# Shaping a minibinder against a Henriciella DUF3892 protein

The target is a DUF3892 domain-containing protein from Henriciella.

Target sequence: MMKARQVKWVERNETDPHRRISRLGGDDFTHTVLEAIMNVHHGECRYWMIYQGAPVWIVLDTRPGAAYLRTEFDAGEPDMLLSLPGETKAR

Starting binder: SSYNKSFGKLEEELMKKDDPESKKFANELVNVAWKIKIKNGEIIISPEDKKEVKKFWKKMKKFFDNKDYSEEAKEYAKHLKKLFKKVVKQNQ

Modelled complex:
């Protein structure tokens, strides 16, 4: 059984179109995006966030050149994840 | 797992260099990481992907020689080399 972690913030990467998120975290964790991807890929951790008051799952997807994280309701780009504040503002 | 952390930390250190060689190596690291699945302690990988991991492992052994990376980054690399050795040598 894997741990489910609430993502409350993301750190953006403006210079890599395949990795628009560099880090993500919550109250008790900070993970690089690759660690988070690998955690989901290996079934070691699940991630979720609140979007407009409702919980949504963060899932793994692929596109040419990269694996990435998005919400289950995102289409193509991780827009809901990118709506989260940066670490400083989230605290 | 601790390998997941090492993948993430090493990729981050490579991207910090902000030069084409380090970024290319970071992207190759990500592609190799994606090809390796660990389930219930077992390494699951196709024979085709194992060949790509072996190729990357050989490249990785030399990449940090005479390069200005922190000892911490080199330790993450050393940790991942252990995984890649297991991947290349494991029969399933």
């Amino acid at each position: 059984m894997m741990k489910a972690r609430q993502v409350k913030w993301v750190e953006r990467n403006e210079t890599d179109p395949h990795r628009r998120i560099s880090r993500l975290g919550g109250d008790d964790f900070t993970h690089t995006v690759l660690e988070a991807i690998m955690n989901v890929h290996h079934g070691e951790c699940r991630y979720w966030m609140i979007y407009q008051g409702a919980p949504v799952w963060i899932v793994l997807d692929t596109r040419p050149g990269a694996a990435y994280l998005r919400t289950e309701f995102d289409a193509g780009e991780p827009d809901m994840l990118l709506s989260l504040p940066g670490e400083t503002k989230a605290r | 797992s601790s390998y997941n952390k090492s993948f993430g930390k090493l990729e981050e250190e490579l991207m910090k260099k902000d030069d084409p060689e380090s970024k290319k190596f970071a992207n190759e690291l990500v592609n190799v990481a994606w090809k390796i699945k660990i389930k219930n302690g077992e390494i699951i990988i196709s024979p085709e992907d194992k060949k790509e991991v072996k190729k990357f492992w050989k490249k990785m052994k030399k990449f940090f020689d005479n390069k200005d990376y922190s000892e911490e980054a080199k330790e993450y690399a050393k940790h991942l080399k252990k995984l890649f050795k297991k991947v290349v040598k494991q029969n399933q």

All structures and binding effects here are computed, and none has been tested experimentally.

## The first helix and the Met38 patch

Step 1. The K5R/A33I/I38E variant is predicted to keep about the same affinity. Arg5 adds a salt bridge to target Glu35, and Ile33 lies against target Met38 as alanine does, but Glu38 loses isoleucine's contact with target His42. Gains and losses may cancel, and the starting design remains the baseline.

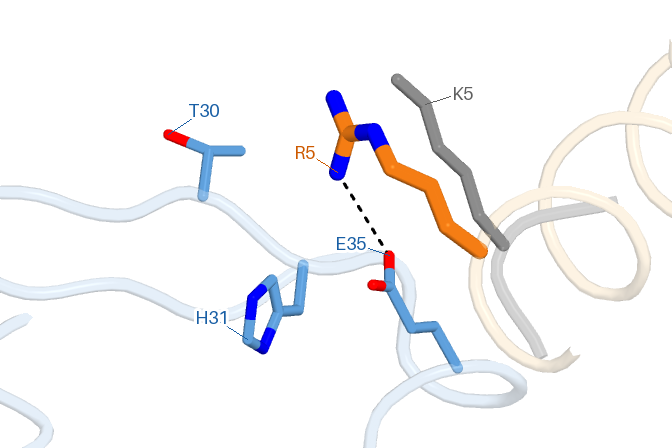
K5R near target Thr30, His31 and Glu35, with the old side chain gray, the new one orange and target residues blue. Throughout, dashed lines are the polar contacts of just the one model drawn; the discussion ignores those that don't recur across predictions.

Step 2. The model suggests that S1Q/K5F/E12P lowers affinity. The variant cannot be placed reliably. Proline removes the charge that pairs with target Arg23 and may distort the binder's first helix.

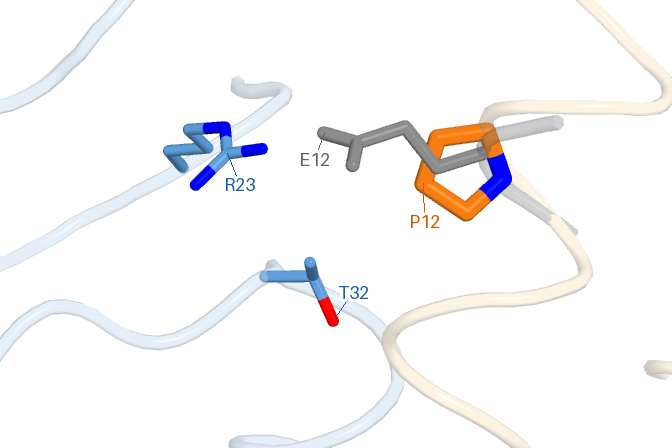
E12P near target Arg23 and Thr32.

Step 3. The S1Y/K5R/E11W variant is predicted to bind more strongly, and it becomes the baseline. Trp11 gives up glutamate's salt bridge to target Arg19 but reaches beyond target Leu34 to Ser22 and Val33. Arg5 pairs with target Glu35, while Tyr1 loses the backbone hydrogen bond to target Glu44. Burying an indole against hydrophobic surface is a plausible source of the gain, though no mutation is isolated.

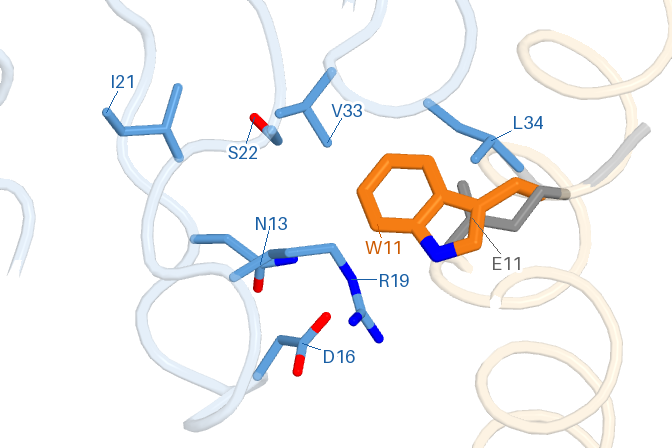
E11W among target Arg19, Ser22, Val33 and Leu34.

Step 4. The E12D/A33E/I36L variant is predicted to lose much of its affinity. No dependable complex emerges. Glu33 would put a charge against the nonpolar target Met38, and the shorter Asp12 may reach target Arg23 less easily.

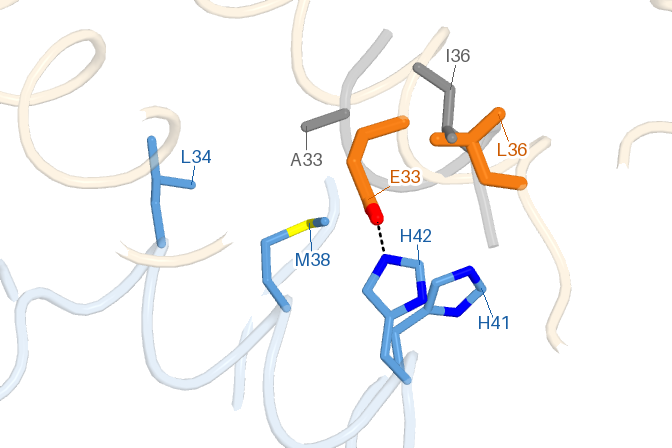
A33E and I36L with target Leu34, Met38, His41 and His42.

Step 5. In the model, N4I/F7M/W11L leaves affinity far lower. The binder's placement is uncertain, but isoleucine cannot reproduce Asn4's side-chain hydrogen bonding to target Asn39 and His42. Leucine also offers less surface than Trp11 spreads over target Val33 and Leu34.

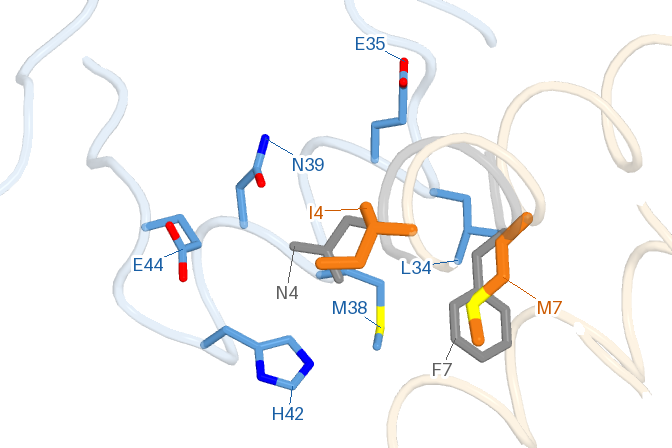
N4I and F7M with target Leu34, Met38, Asn39 and His42.

Step 6. The F7M/N27P/I38V variant is expected to bind less strongly. Without a trustworthy structure, the cause is conjecture. Proline removes the amide that bonds to target Arg19 and may disturb the binder's second helix, while the other mutations could loosen packing at target Met38 and His42.

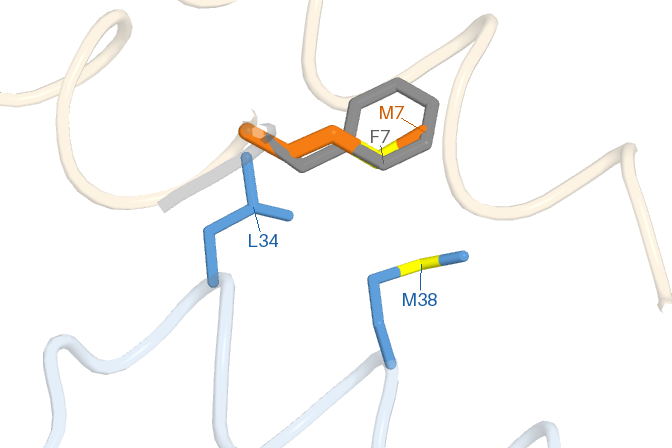
F7M beside target Leu34 and Met38.

Step 7. The R5K/E12Q/A33F variant suffers a large loss of computed affinity. Its binding mode is unresolved. Neutral Gln12 cannot keep the salt bridge to target Arg23, and a ring at binder position 33 may crowd target Met38.

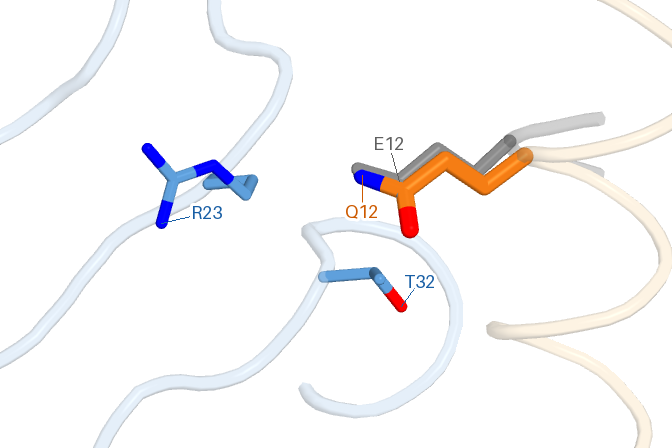
E12Q near target Arg23 and Thr32.

Step 8. The model puts affinity much lower after R5H/F7G/A33L. It finds no convincing arrangement. Gly7 removes the ring covering target Leu34 and Met38 and is a poor helix former, although His5 and Leu33 could share the blame.

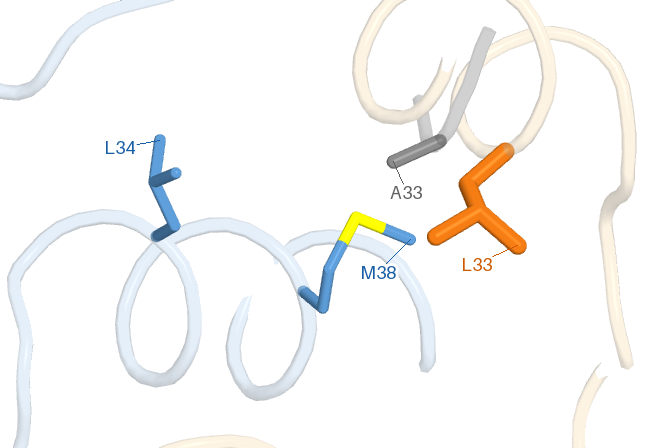
A33L beside target Leu34 and Met38.

Step 9. The E12S/L29A/I36L variant is expected to bind more weakly. Its geometry is unclear, but Ser12 would forfeit glutamate's charge and reach toward target Arg23 and Thr32. In the baseline, binder Leu29 only grazes the target and Ile36 bonds through backbone, so any effect of those mutations may be indirect.

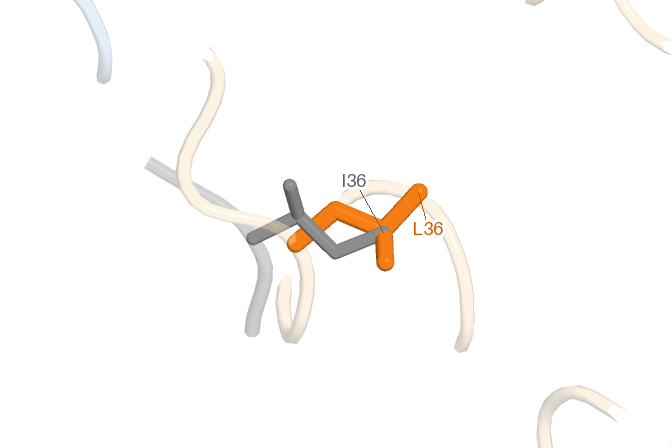
I36L in the binder, with no target residue near enough to draw.

## Around target Asp16, Arg19 and Arg23

Step 10. The F7M/M15W variant roughly keeps its predicted affinity. Trp15 retains methionine's contact with target Asp16 and adds hydrogen bonds to target Asn13 and Thr15. Met7 still touches target Leu34 but loses Met38, which binder Tyr3 now meets. The added contacts bring no clear benefit, so the step 3 design stays the baseline.

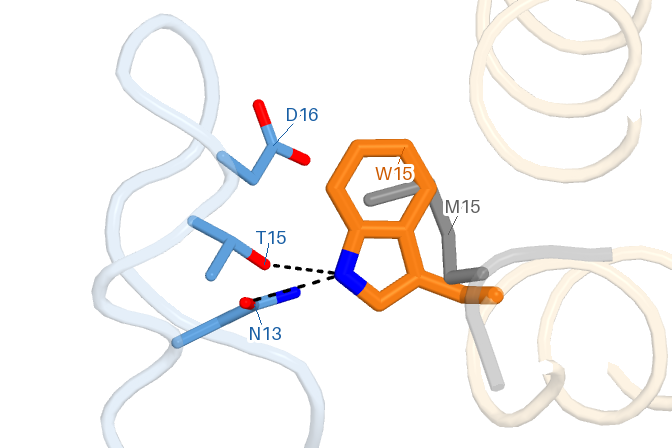
M15W with target Asn13, Thr15 and Asp16.

Step 11. The model suggests that R5H/E12M leaves affinity lower than before. His5 holds target Glu35 with a hydrogen bond in place of a salt bridge, and Met12 rests on target Arg23 and Thr32 without any polar bond. Binder Phe7 and Ile38 also slip off target Met38 and His42, respectively. Weaker polar pairing and looser packing may both contribute.

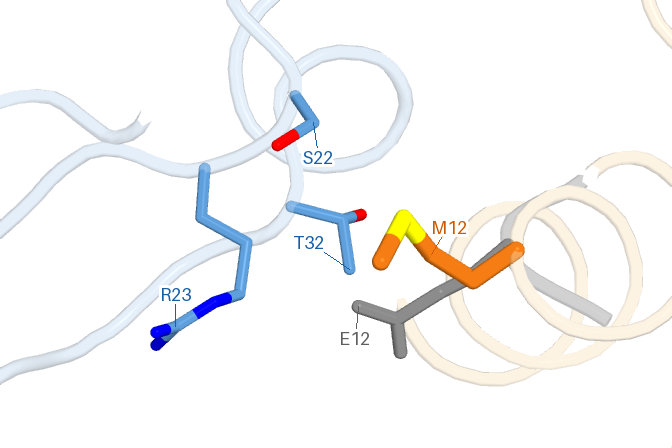
E12M near target Ser22, Arg23 and Thr32.

Step 12. The E12Y/V30F/N31D variant is predicted to bind far more strongly, and it becomes the baseline. Tyr12 exchanges a salt bridge for hydrogen bonds and packing with target Glu11 and Arg23, still touching Thr32. Phe30 keeps valine's contacts with target Arg19 and Leu34 and extends to Ile37. Asp31 trades a contact with target Gly65 for a salt bridge to Arg19. Broader aromatic coverage and a complementary charge both make chemical sense, but their shares cannot be separated.

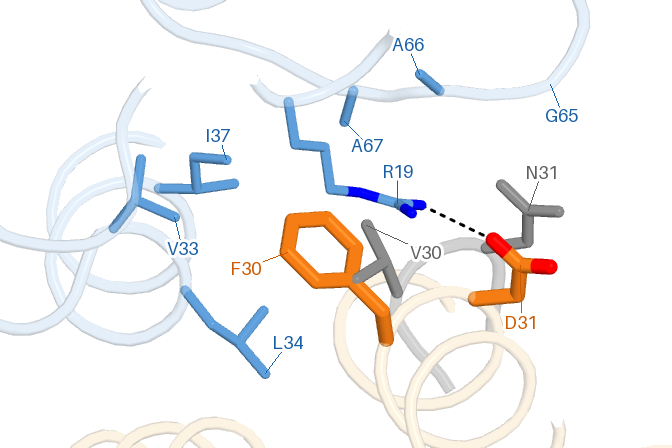
V30F and N31D among target Arg19, Leu34, Ile37 and Gly65.

Step 13. The R5N/Y12W/F30D variant is predicted to lose affinity sharply. It settles into no reliable position. Asp30 would bring a charge to the hydrophobic target Leu34 and Ile37, Asn5 cannot form a salt bridge with target Glu35, and Trp12 lacks tyrosine's hydroxyl.

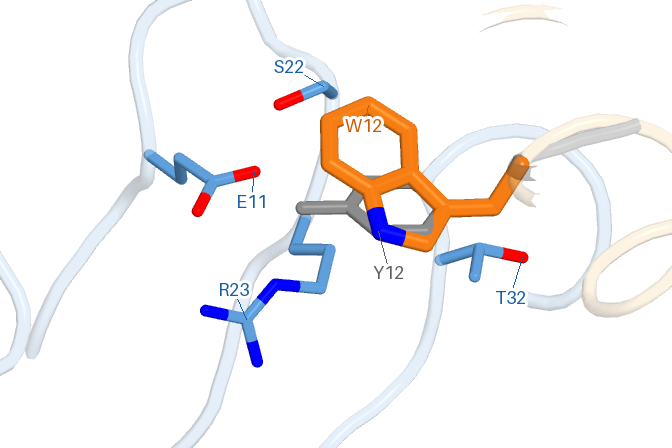
Y12W with target Glu11, Ser22, Arg23 and Thr32.

## The binder's amino terminus and second helix

Step 14. In the model, Y1S/M60N leaves affinity higher, and both mutations enter the baseline. Restoring Ser1 recovers the backbone hydrogen bond to target Glu44. Binder Asn4 switches a hydrogen bond from target His42 to Glu44, and binder Arg5 gains one to target His31. A better seated terminus could explain the gain. Binder position 60 makes no lasting target contact before or after, but an indirect contribution remains possible.

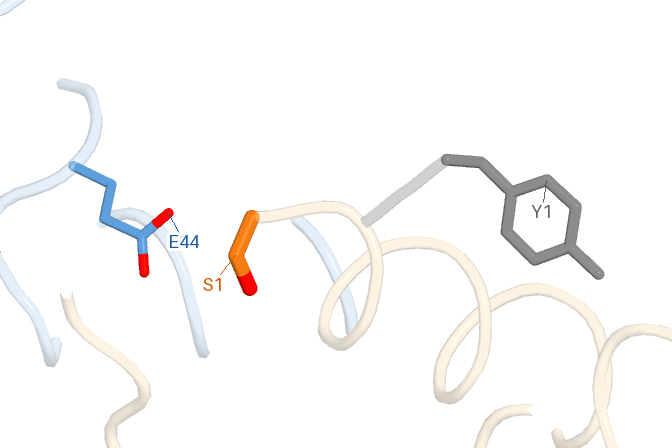
Y1S beside target Glu44.

Step 15. The N27D/A33L variant is expected to bind much less strongly. No credible complex is available to explain why. Aspartate looks compatible with target Arg19, the partner of binder Asn27, so suspicion leans toward Leu33 fitting poorly against target Leu34 and Met38. Size alone is an inadequate explanation, since isoleucine is tolerated there in step 1.

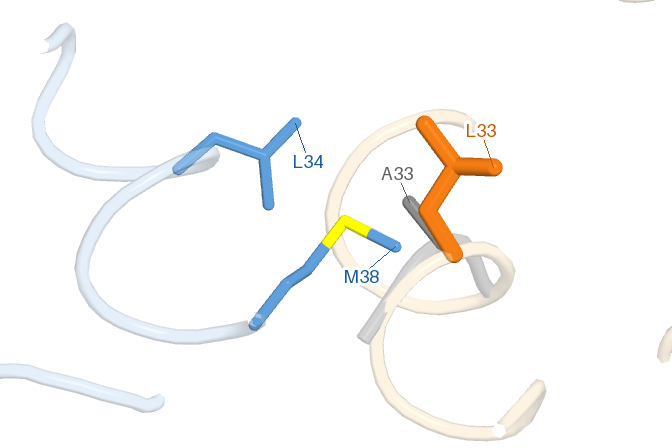
A33L near target Leu34 and Met38.

Step 16. The S1R/F7M/F30Q variant loses a great deal of predicted affinity. Its docking is ambiguous. Removing two aromatic rings that flank target Leu34 plausibly weakens the hydrophobic center, and Arg1 may unsettle the binder's terminus.

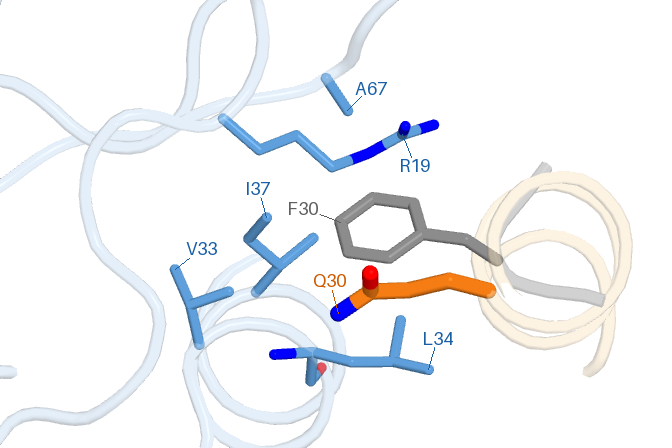
F30Q among target Arg19, Val33, Leu34 and Ile37.

Step 17. The model suggests that N4A/M15Q/F30Q lowers affinity. Ala4 still touches target Met38 but loses the hydrogen bonds to Asn39 and Glu44. Gln30 bonds to target Arg19 while giving up contact with Val33 and Ile37, and Gln15 bonds to target Asn13. These new hydrogen bonds apparently fail to repay the losses.

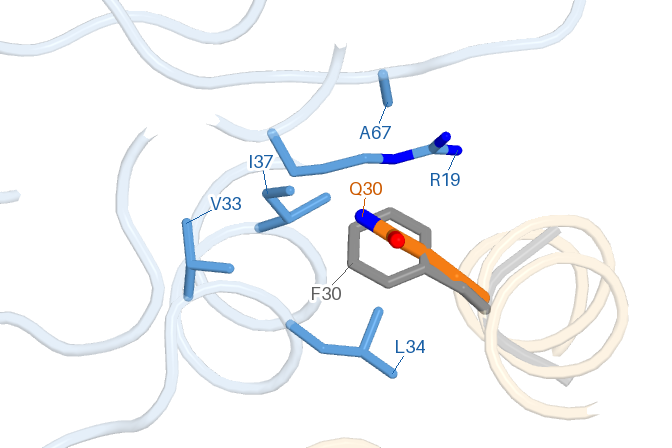
F30Q with target Arg19, Val33, Leu34, Ile37 and Ala67.

## The whole interface

The best design comes from step 14 and is predicted to bind far more strongly than the starting binder. It carries K5R/E11W/E12Y/V30F/N31D/M60N.

Final binder: SSYNRSFGKLWYELMKKDDPESKKFANELFDVAWKIKIKNGEIIISPEDKKEVKKFWKKNKKFFDNKDYSEEAKEYAKHLKKLFKKVVKQNQ

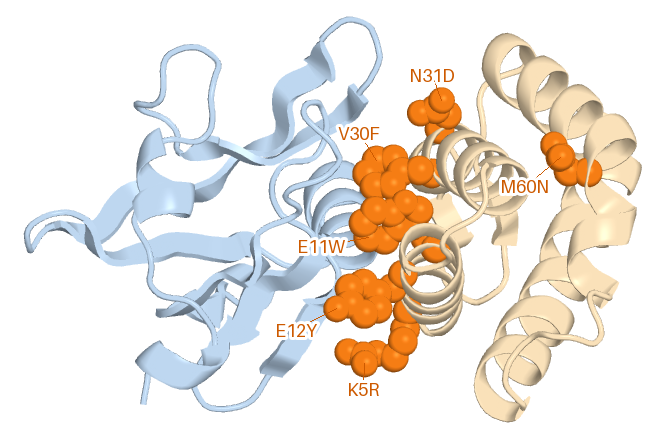
The final complex, with the target pale blue, the binder pale orange and side chains that differ from the start as orange spheres.

The predictions favor covering the target's hydrophobic Val33, Leu34, Ile37 and Met38 with aromatic side chains, here binder Phe7, Trp11, Phe30 and the never-varied Trp34. Methionine is tolerated at binder position 7 only in the variant that also carries Trp15. Alanine is the safest choice at binder position 33: isoleucine passes once, whereas glutamate, phenylalanine and leucine appear only in variants predicted to be much weaker.

Around that center, the predictions favor matched polar partners: binder Arg5 for target Glu35, binder Asn27 and Asp31 for target Arg19, and binder Tyr12, which both packs and hydrogen bonds, for target Glu11 and Arg23. Small polar residues at binder positions 1 and 4 suit the target's Asn39 and Glu44 edge. The predictions disfavor proline or glycine in the contacting helices and charged or polar replacements for binder Phe30. Because every step combines mutations, each of these preferences is an inference from the combinations tried.